Substitutions in a minibinder against a Uma2 family endonuclease

The target is a Uma2 family endonuclease (restriction endonuclease fold) from Thermoflexibacteraceae.

Target sequence: MKTLTHISIDDYLLQESQAEYKSEYHAGEIVAMAGAREPHNAIVSNLIILLGQCLWKGKCRVYPSDLLISLPECEKFVYADVSIVCEKVALGEQRYGIDVLLNPTVVIEVLSESTELYDRVEKFACYKTLKSMQQYVLVDSRKVLIETFTRTAENDWLLKSISDKGKKVKIGECEILVEDIYHHVVFEKEENISQK

Starting binder sequence: RVRVRSLNPDVEVTLLRVREIPLPDGRRFYLLDLRARFPGRAPTRFSVLVPRDDGDRQRQATVRFQDGRRVTLLVTE

Structure prediction before any mutation:
């Protein structure tokens, strides 16, 4: 009996080109994507609308969750919830008809309980290896919280945290009201004092 | 005729669809569409590519989900 212990990038791209359900590639391992909950989807929809409007006449492009991103230093292929490209779009060698983005400028991840540690630590570490990356944005789906990590001239990353709906957050060149990012979002948890 | 079961006793897996995928280099694969039910979780649908033709009637494939859960599949035939 044979056990599949390490999957080649070529076999992953073959699977991903034809599979009904999306998966990521993590250094020889295929990682199945879980479906997102309603608040997560609502936030992604709001972000696409707001950023699409802001960037419409400029050089940046906004992409939804279906554009695969290559993270070669981590041996990963991943999907972001939202990505922005402000340079000429660079795509990897197409295998099996899949586009693979090489040069995101801004990546936005919407956090859930199950993905928070990965998105905050390991995924961010991998995105930092891309020279094109200027900003990483975490938007919490469980409460009003947005964190931006912006690359500085010294190649450090500046963190800003915003939890007030009345404030604006800068995502790329866009100044966006936090309230609008959370428009029509109903958090899943019932409100009580223990959740504070 | 492909059958799939979970080697994780608390995880139920259902085979939804099987497709054969030939490669230009002569290799052949099964592309399986599946549903996993973990205890206390909503069912999750996923796909996995499994080599077809190397003489073995049984193969194992481990799939990890974004939330860290794993299922090991036994693919027969």
């Amino acid at each position: 009996m044979k056990t599949l212990t390490h999957i080649s990038i070529d076999d992953y791209l073959l699977q991903e080109s034809q599979a009904e359900y999306k998966s990521e590639y993590h250094a020889g391992e295929i990682v199945a994507m879980a479906g997102a909950r309603e608040p997560h989807n609502a936030i992604v929809s709001n972000l696409i609308i707001l950023l699409g409007q802001c960037l419409w006449k400029g050089k940046c492009r906004v992409y939804p969750s279906d554009l695969l991103i290559s993270l070669p230093e981590c041996e990963k292929f991943v999907y972001a919830d939202v990505s922005i490209v402000c340079e000429k779009v660079a795509l990897g060698e197409q295998r099996y008809g899949i586009d693979v983005l090489l040069n995101p400028t801004v990546v936005i991840e919407v956090l859930s309980e199950s993905t928070e540690l990965y998105d905050r630590v390991e995924k961010f570490a991998c995105y930092k290896t891309l020279k094109s990356m200027q900003q990483y944005v975490l938007v919490d789906s469980r409460k009003v919280l947005i964190e931006t990590f912006t690359r500085t001239a010294e190649n450090d990353w500046l963190l800003k945290s915003i939890s007030d709906k009345g404030k604006k957050v800068k995502i790329g060149e866009c100044e966006i009201l936090v309230e609008d990012i959370y428009h029509h979002v109903v958090f899943e948890k019932e409100e009580n004092i223990s959740q504070k | 005729r492909v059958r799939v079961r979970s080697l994780n006793p608390d995880v139920e897996v259902t085979l939804l669809r099987v497709r054969e995928i030939p490669l230009p280099d002569g290799r052949r694969f099964y592309l399986l569409d599946l549903r996993a039910r973990f205890p206390g979780r909503a069912p999750t649908r996923f796909s996995v590519l499994v080599p077809r033709d190397d003489g073995d009637r049984q193969r194992q494939a481990t799939v990890r989900f974004q939330d860290g859960r794993r299922v090991t599949l036994l693919v027969t035939e």

All structures and outcomes here were computed from models of the binding interface, not measured.

1. Substituting S to N at position 47, in the binder's fourth strand, gave a better predicted binder. Like serine, asparagine hydrogen bonded to the backbone of target E20 and Y21 and packed against target A19. Elsewhere, binder A61 reached target L4 while binder L31 left target A19, so the contacts offered no clear explanation. This variant became the template.

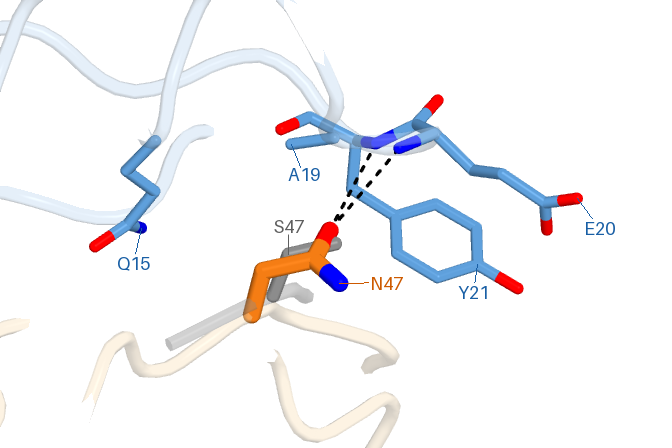
S to N at position 47 beside target Q15, A19, E20 and Y21, with the old side chain gray, the new one orange and target residues blue. The close-ups each come from a single predicted structure, whose polar contacts are dashed; the text follows the consensus of the predictions, so the two can differ.

2. With R to H at position 19 and R to Y at position 64, the variant was predicted to bind much more weakly. Histidine lost the hydrogen bond to the target Q18 backbone. Tyrosine hydrogen bonded to target E29 but gave up arginine's salt bridge to it and hydrogen bond to target H26. Binder R70 also lost its bridge to E29, so weaker charge pairing may have contributed.

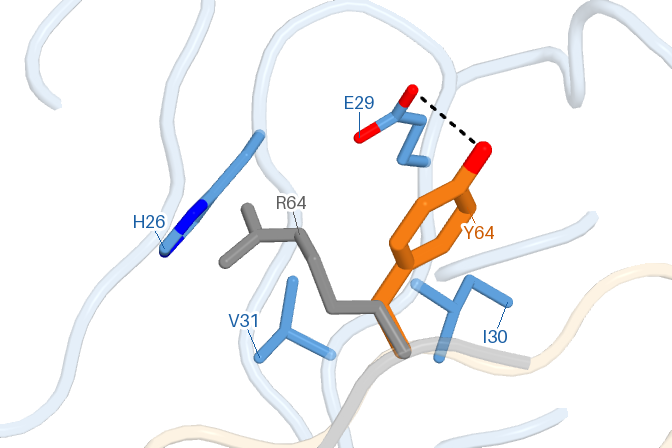
R to Y at position 64, with target H26, E29, I30 and V31.

3. Combining R to M at position 41, F to L at 46 and Q to T at 66 was expected to reduce affinity. The first two positions had little or no target contact before or after. Threonine added a hydrogen bond to the target A34 backbone, but binder R70 again lost its salt bridge to target E29, a possible cost.

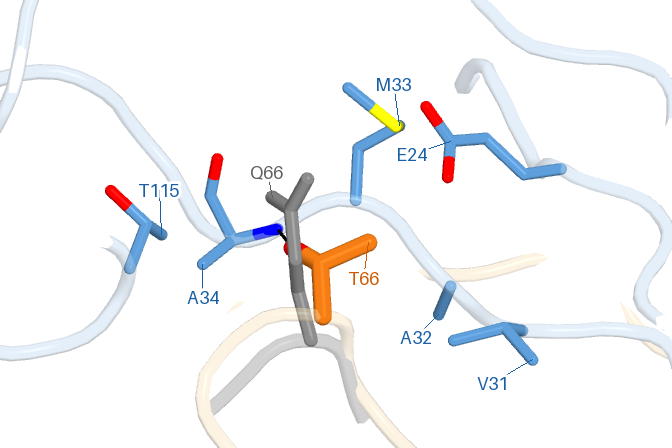
Q to T at position 66, with target E24, V31, A32, M33, A34 and T115.

4. A poorer predicted binder came from L to F at position 49, D to L at 53 and Q to R at 58. Leucine had lain against target D11, L14 and Q15 on a helix; phenylalanine touched only Q15 and lost the backbone hydrogen bond to it. The other substitutions removed a salt bridge and backbone pairing with target K2. Any of these losses could have mattered.

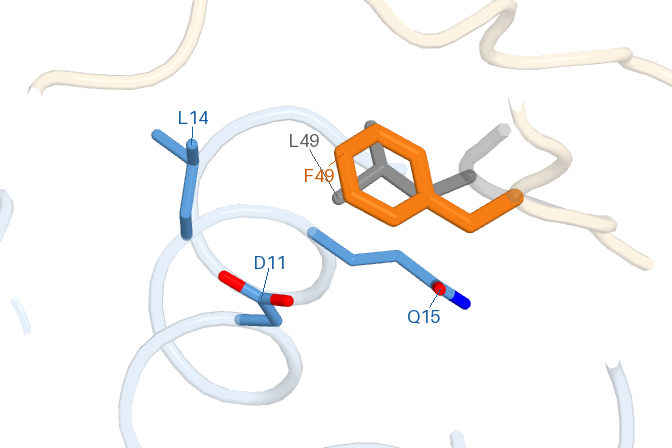
L to F at position 49, with target D11, L14 and Q15.

5. Changing D to Q at position 56 and L to V at 74 left predicted affinity about the same. In a binder loop, glutamine only grazed target K2, where aspartate had packed, while valine made firmer contact with target M1. The template was kept.

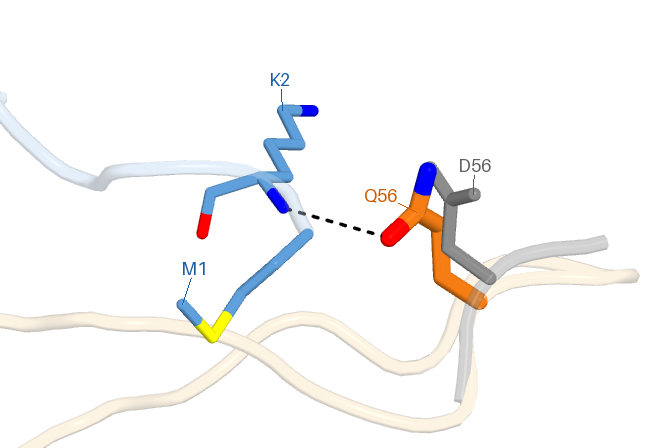
D to Q at position 56, with target M1 and K2.

6. The variant with R to L at position 27, P to M at 51 and Q to E at 58 was a far poorer predicted binder. It could not be placed reliably on the target, so its contacts were unknown. In the template, R27 formed salt bridges with target D10 and D11, which leucine cannot make, and P51 rested on target L4.

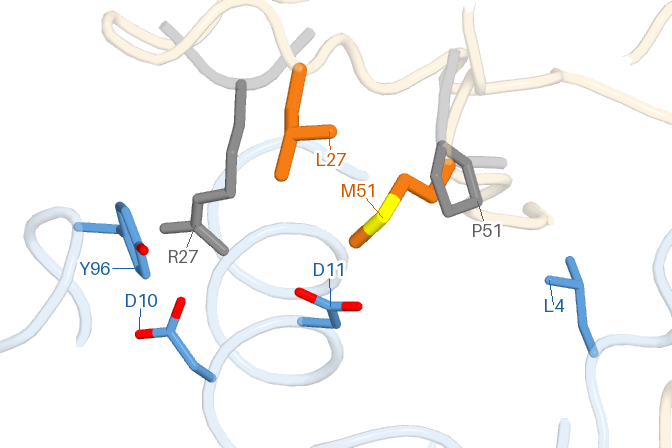
R to L at position 27 and P to M at 51, superimposed on the template's pose, with target L4, D10, D11 and Y96.

7. Substituting L to S at position 49 and V to F at 50 was predicted to weaken binding. Serine added a hydrogen bond to target Q15 but no longer covered target D11 and L14. Phenylalanine lost valine's contact with target L4, as did neighboring binder P51. The new polar contact apparently could not offset the lost packing.

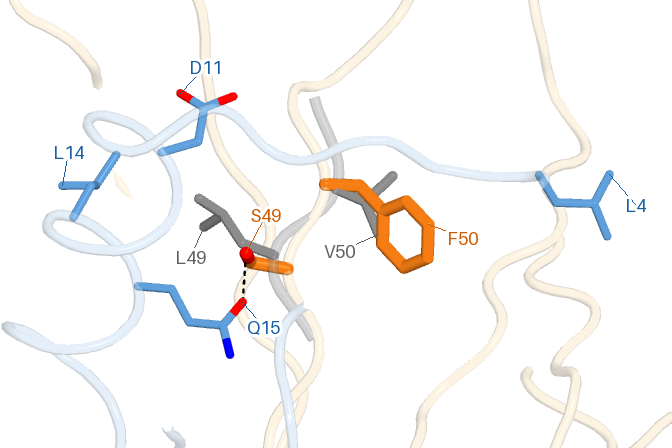
L to S at position 49 and V to F at 50, with target L4, D11, L14 and Q15.

8. On its own, Q to E at position 58 had little effect on predicted affinity, and the template stayed. Glutamate stopped packing against target M1 but preserved the backbone pairing with target K2. This suggested that variant 6 had suffered from its other substitutions, or from the combination.

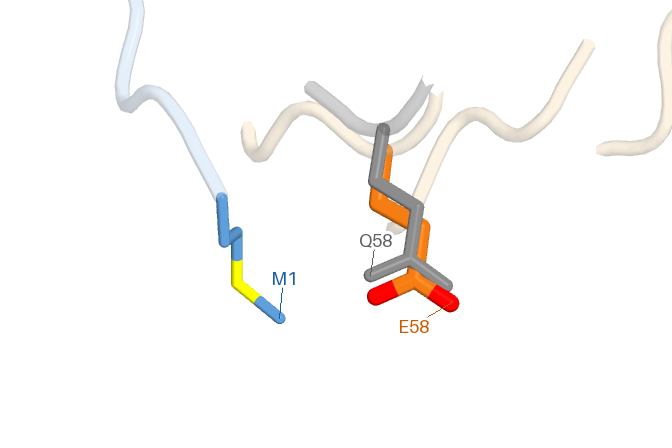
Q to E at position 58, with target M1.

9. Together, I to A at position 21, R to T at 27 and R to K at 64 were expected to reduce affinity sharply. No trustworthy bound arrangement emerged. The replaced side chains had contacted target Q18, the acidic D10 and D11 pair, and the H26 and E29 patch, respectively. Loss of R27 was shared with variant 6, making it a suspect, though it was never tested alone.

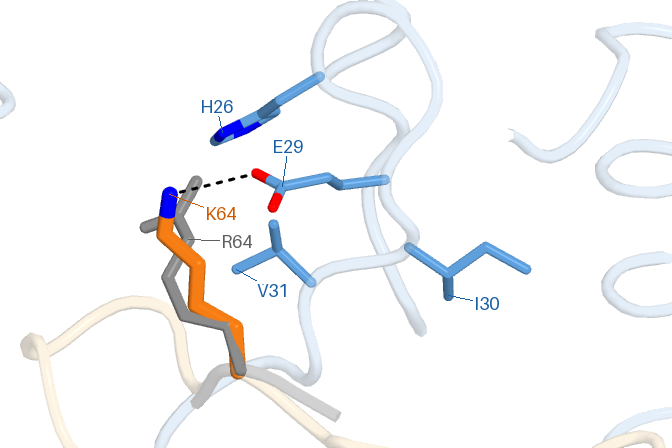
R to K at position 64, with target H26, E29, I30 and V31.

10. With R to Y at position 45, R to Y at 59 and Q to V at 60, the binder was predicted to bind more tightly. Binder Y45 still packed on target Y21, and Y59 reached target L4 as well as K2. Binder V60 retained the backbone pairing with target K2 and L4. Valine favors strands, and removing a positive charge beside target K2 may also have helped. All three substitutions entered the template.

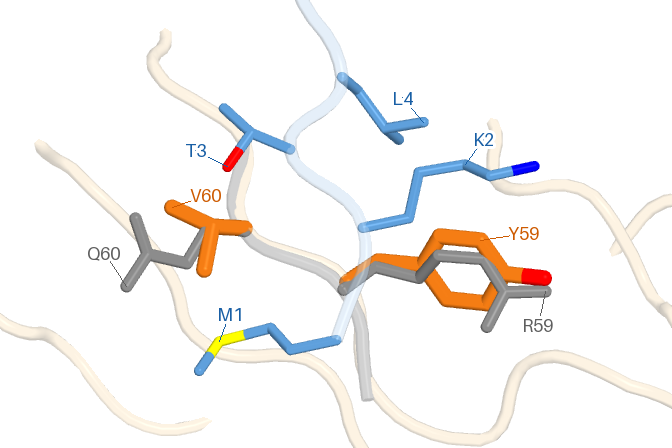
Q to V at position 60 and R to Y at 59, with target M1, K2, T3 and L4.

11. The pair T to L at position 44 and D to V at 56 was expected to enhance affinity. Leucine packed against target A34, which threonine had only brushed, while valine gave up a salt bridge to target K2. The added nonpolar contact was a plausible, though unisolated, source of the gain. This variant became the template.

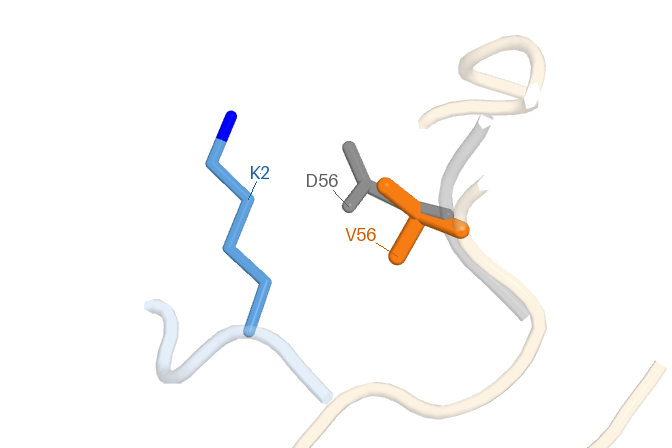
D to V at position 56, with target K2.

12. Much weaker binding was predicted for Y to P at position 45 with L to Y at 49. Proline still touched target Y21, but it lacks a backbone NH and may have disturbed the strand. Tyrosine repeated phenylalanine's pattern at 49, keeping only packing on target Q15, while binder R27 lost its bridge to target D10. An aromatic ring seemed to fit this helix poorly.

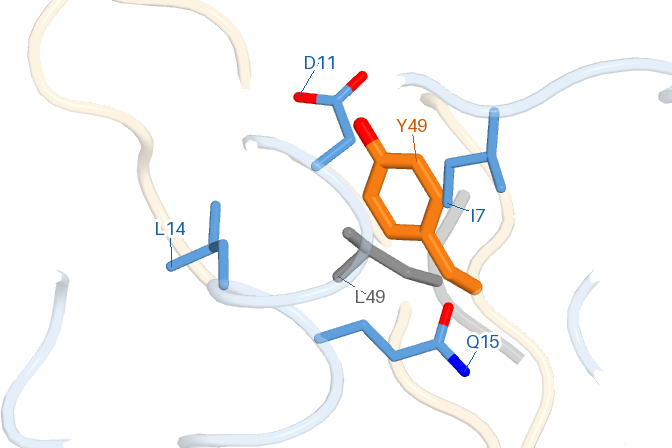
L to Y at position 49, with target I7, D11, L14 and Q15.

13. Substituting V to I at position 63 gave a comparable predicted binder. Both side chains, in the fifth strand, merely skimmed target A32, so the extra carbon apparently found little to cover. The template was unchanged.

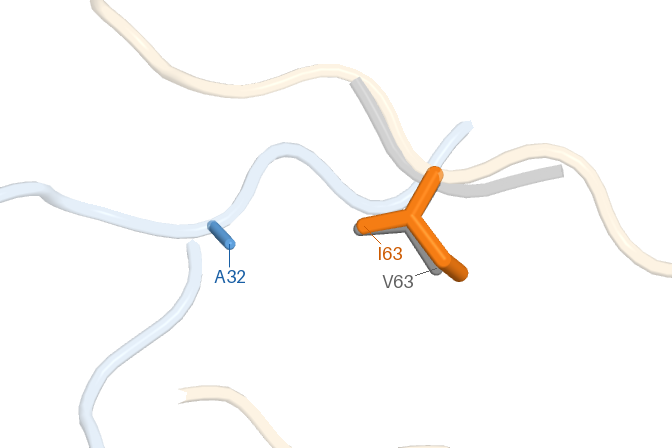
V to I at position 63, with target A32.

14. A far poorer predicted binder resulted from R to K at position 19, L to I at 31 and V to P at 56. Lysine kept the hydrogen bond to the target Q18 backbone, isoleucine added packing on target A19, and proline packed on target M1 and K2. The cost may have been indirect: binder F29, N47 and D53 lost contacts with target D11, Q15 and K2, respectively.

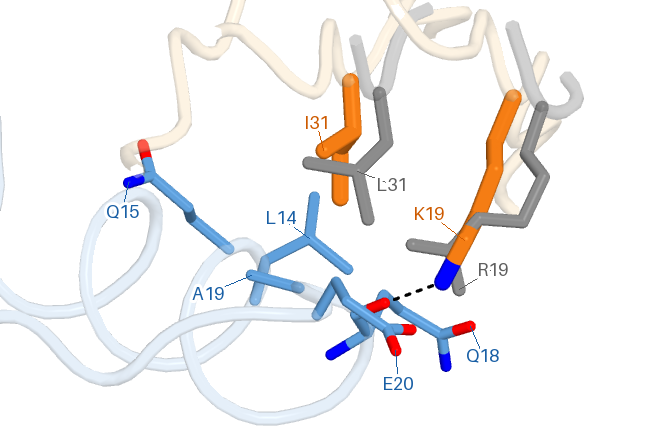
L to I at position 31 and R to K at 19, with target L14, Q15, Q18, A19 and E20.

15. The variant carrying L to I at position 23 and V to W at 60 was predicted to bind more weakly. Isoleucine still met target L14, and tryptophan kept valine's packing on target M1 and T3 and its backbone pairing. The contacts did not explain the decline.

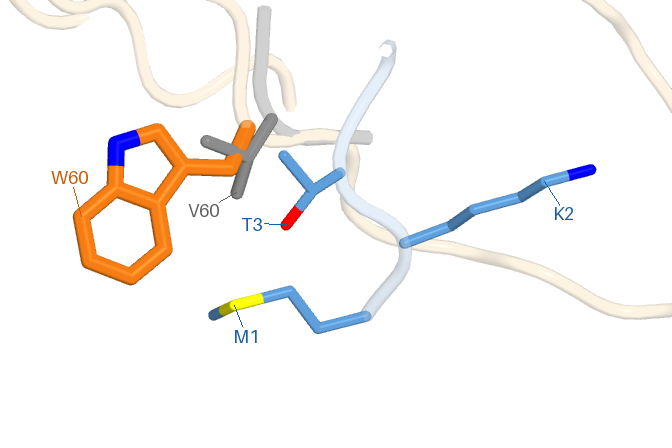
V to W at position 60, with target M1, K2 and T3.

16. Changing F to L at position 29, L to M at 31 and Y to L at 59 was expected to reduce affinity greatly. Methionine added contacts with target Q15 and A19, and binder L59 kept those with target K2 and L4. However, binder L29 left target D11 and scarcely reached target L14, while binder R27 and L49 lost target D10 and D11, respectively. The F29 ring may have supported this whole patch.

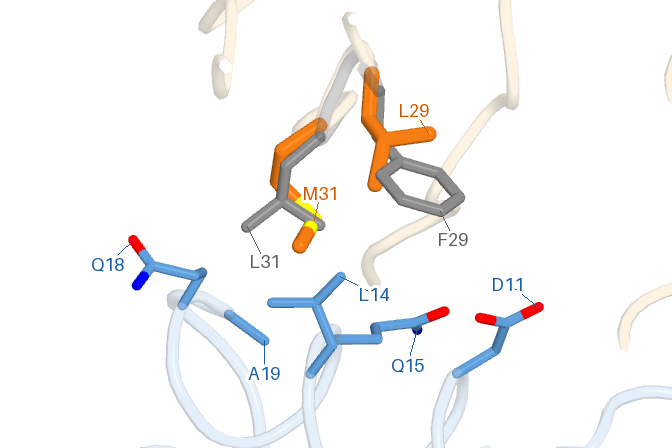
L to M at position 31 and F to L at 29, with target D11, L14, Q15, Q18 and A19.

Variant 11 was the best overall, a far better predicted binder than the starting design, with a confidently modelled interface. It carried the new residues L44, Y45, N47, V56, Y59 and V60.

Final binder sequence: RVRVRSLNPDVEVTLLRVREIPLPDGRRFYLLDLRARFPGRAPLYFNVLVPRDDGVRQYVATVRFQDGRRVTLLVTE

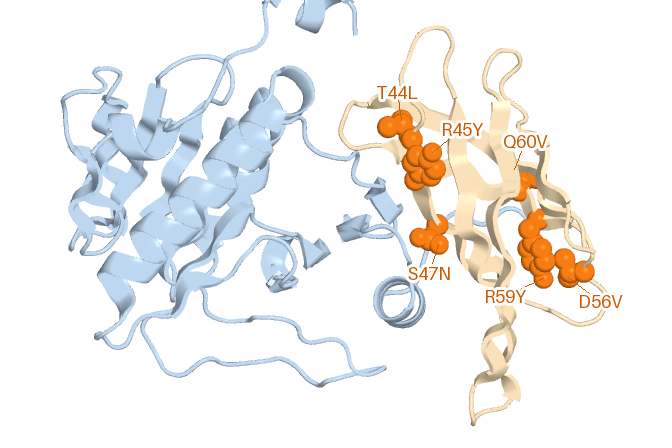
The final complex, with the target pale blue, the binder pale orange and side chains that differ from the start as orange spheres.

Along the target helix bearing D10, D11, L14 and Q15, the predictions favored binder R27 for charge pairing, with F29 and L49 for packing. Binder N47, hydrogen bonded to the following loop, was the only gain traced to a single substitution. At target H26 and E29, they favored keeping binder R64 and the salt bridge from R70. Binder positions 58, 60, 64 and 66 supplied backbone pairing with target K2, L4 and A32. Nonpolar or aromatic side chains were favored, in combination, at binder positions 44, 45, 56, 59 and 60.

The predictions argued against removing the arginines facing acidic patches, shrinking binder F29, or replacing binder L49 with serine or an aromatic, although each was tried only alongside other substitutions. Extra local contacts were generally not favored when the established ones along the target helix were lost.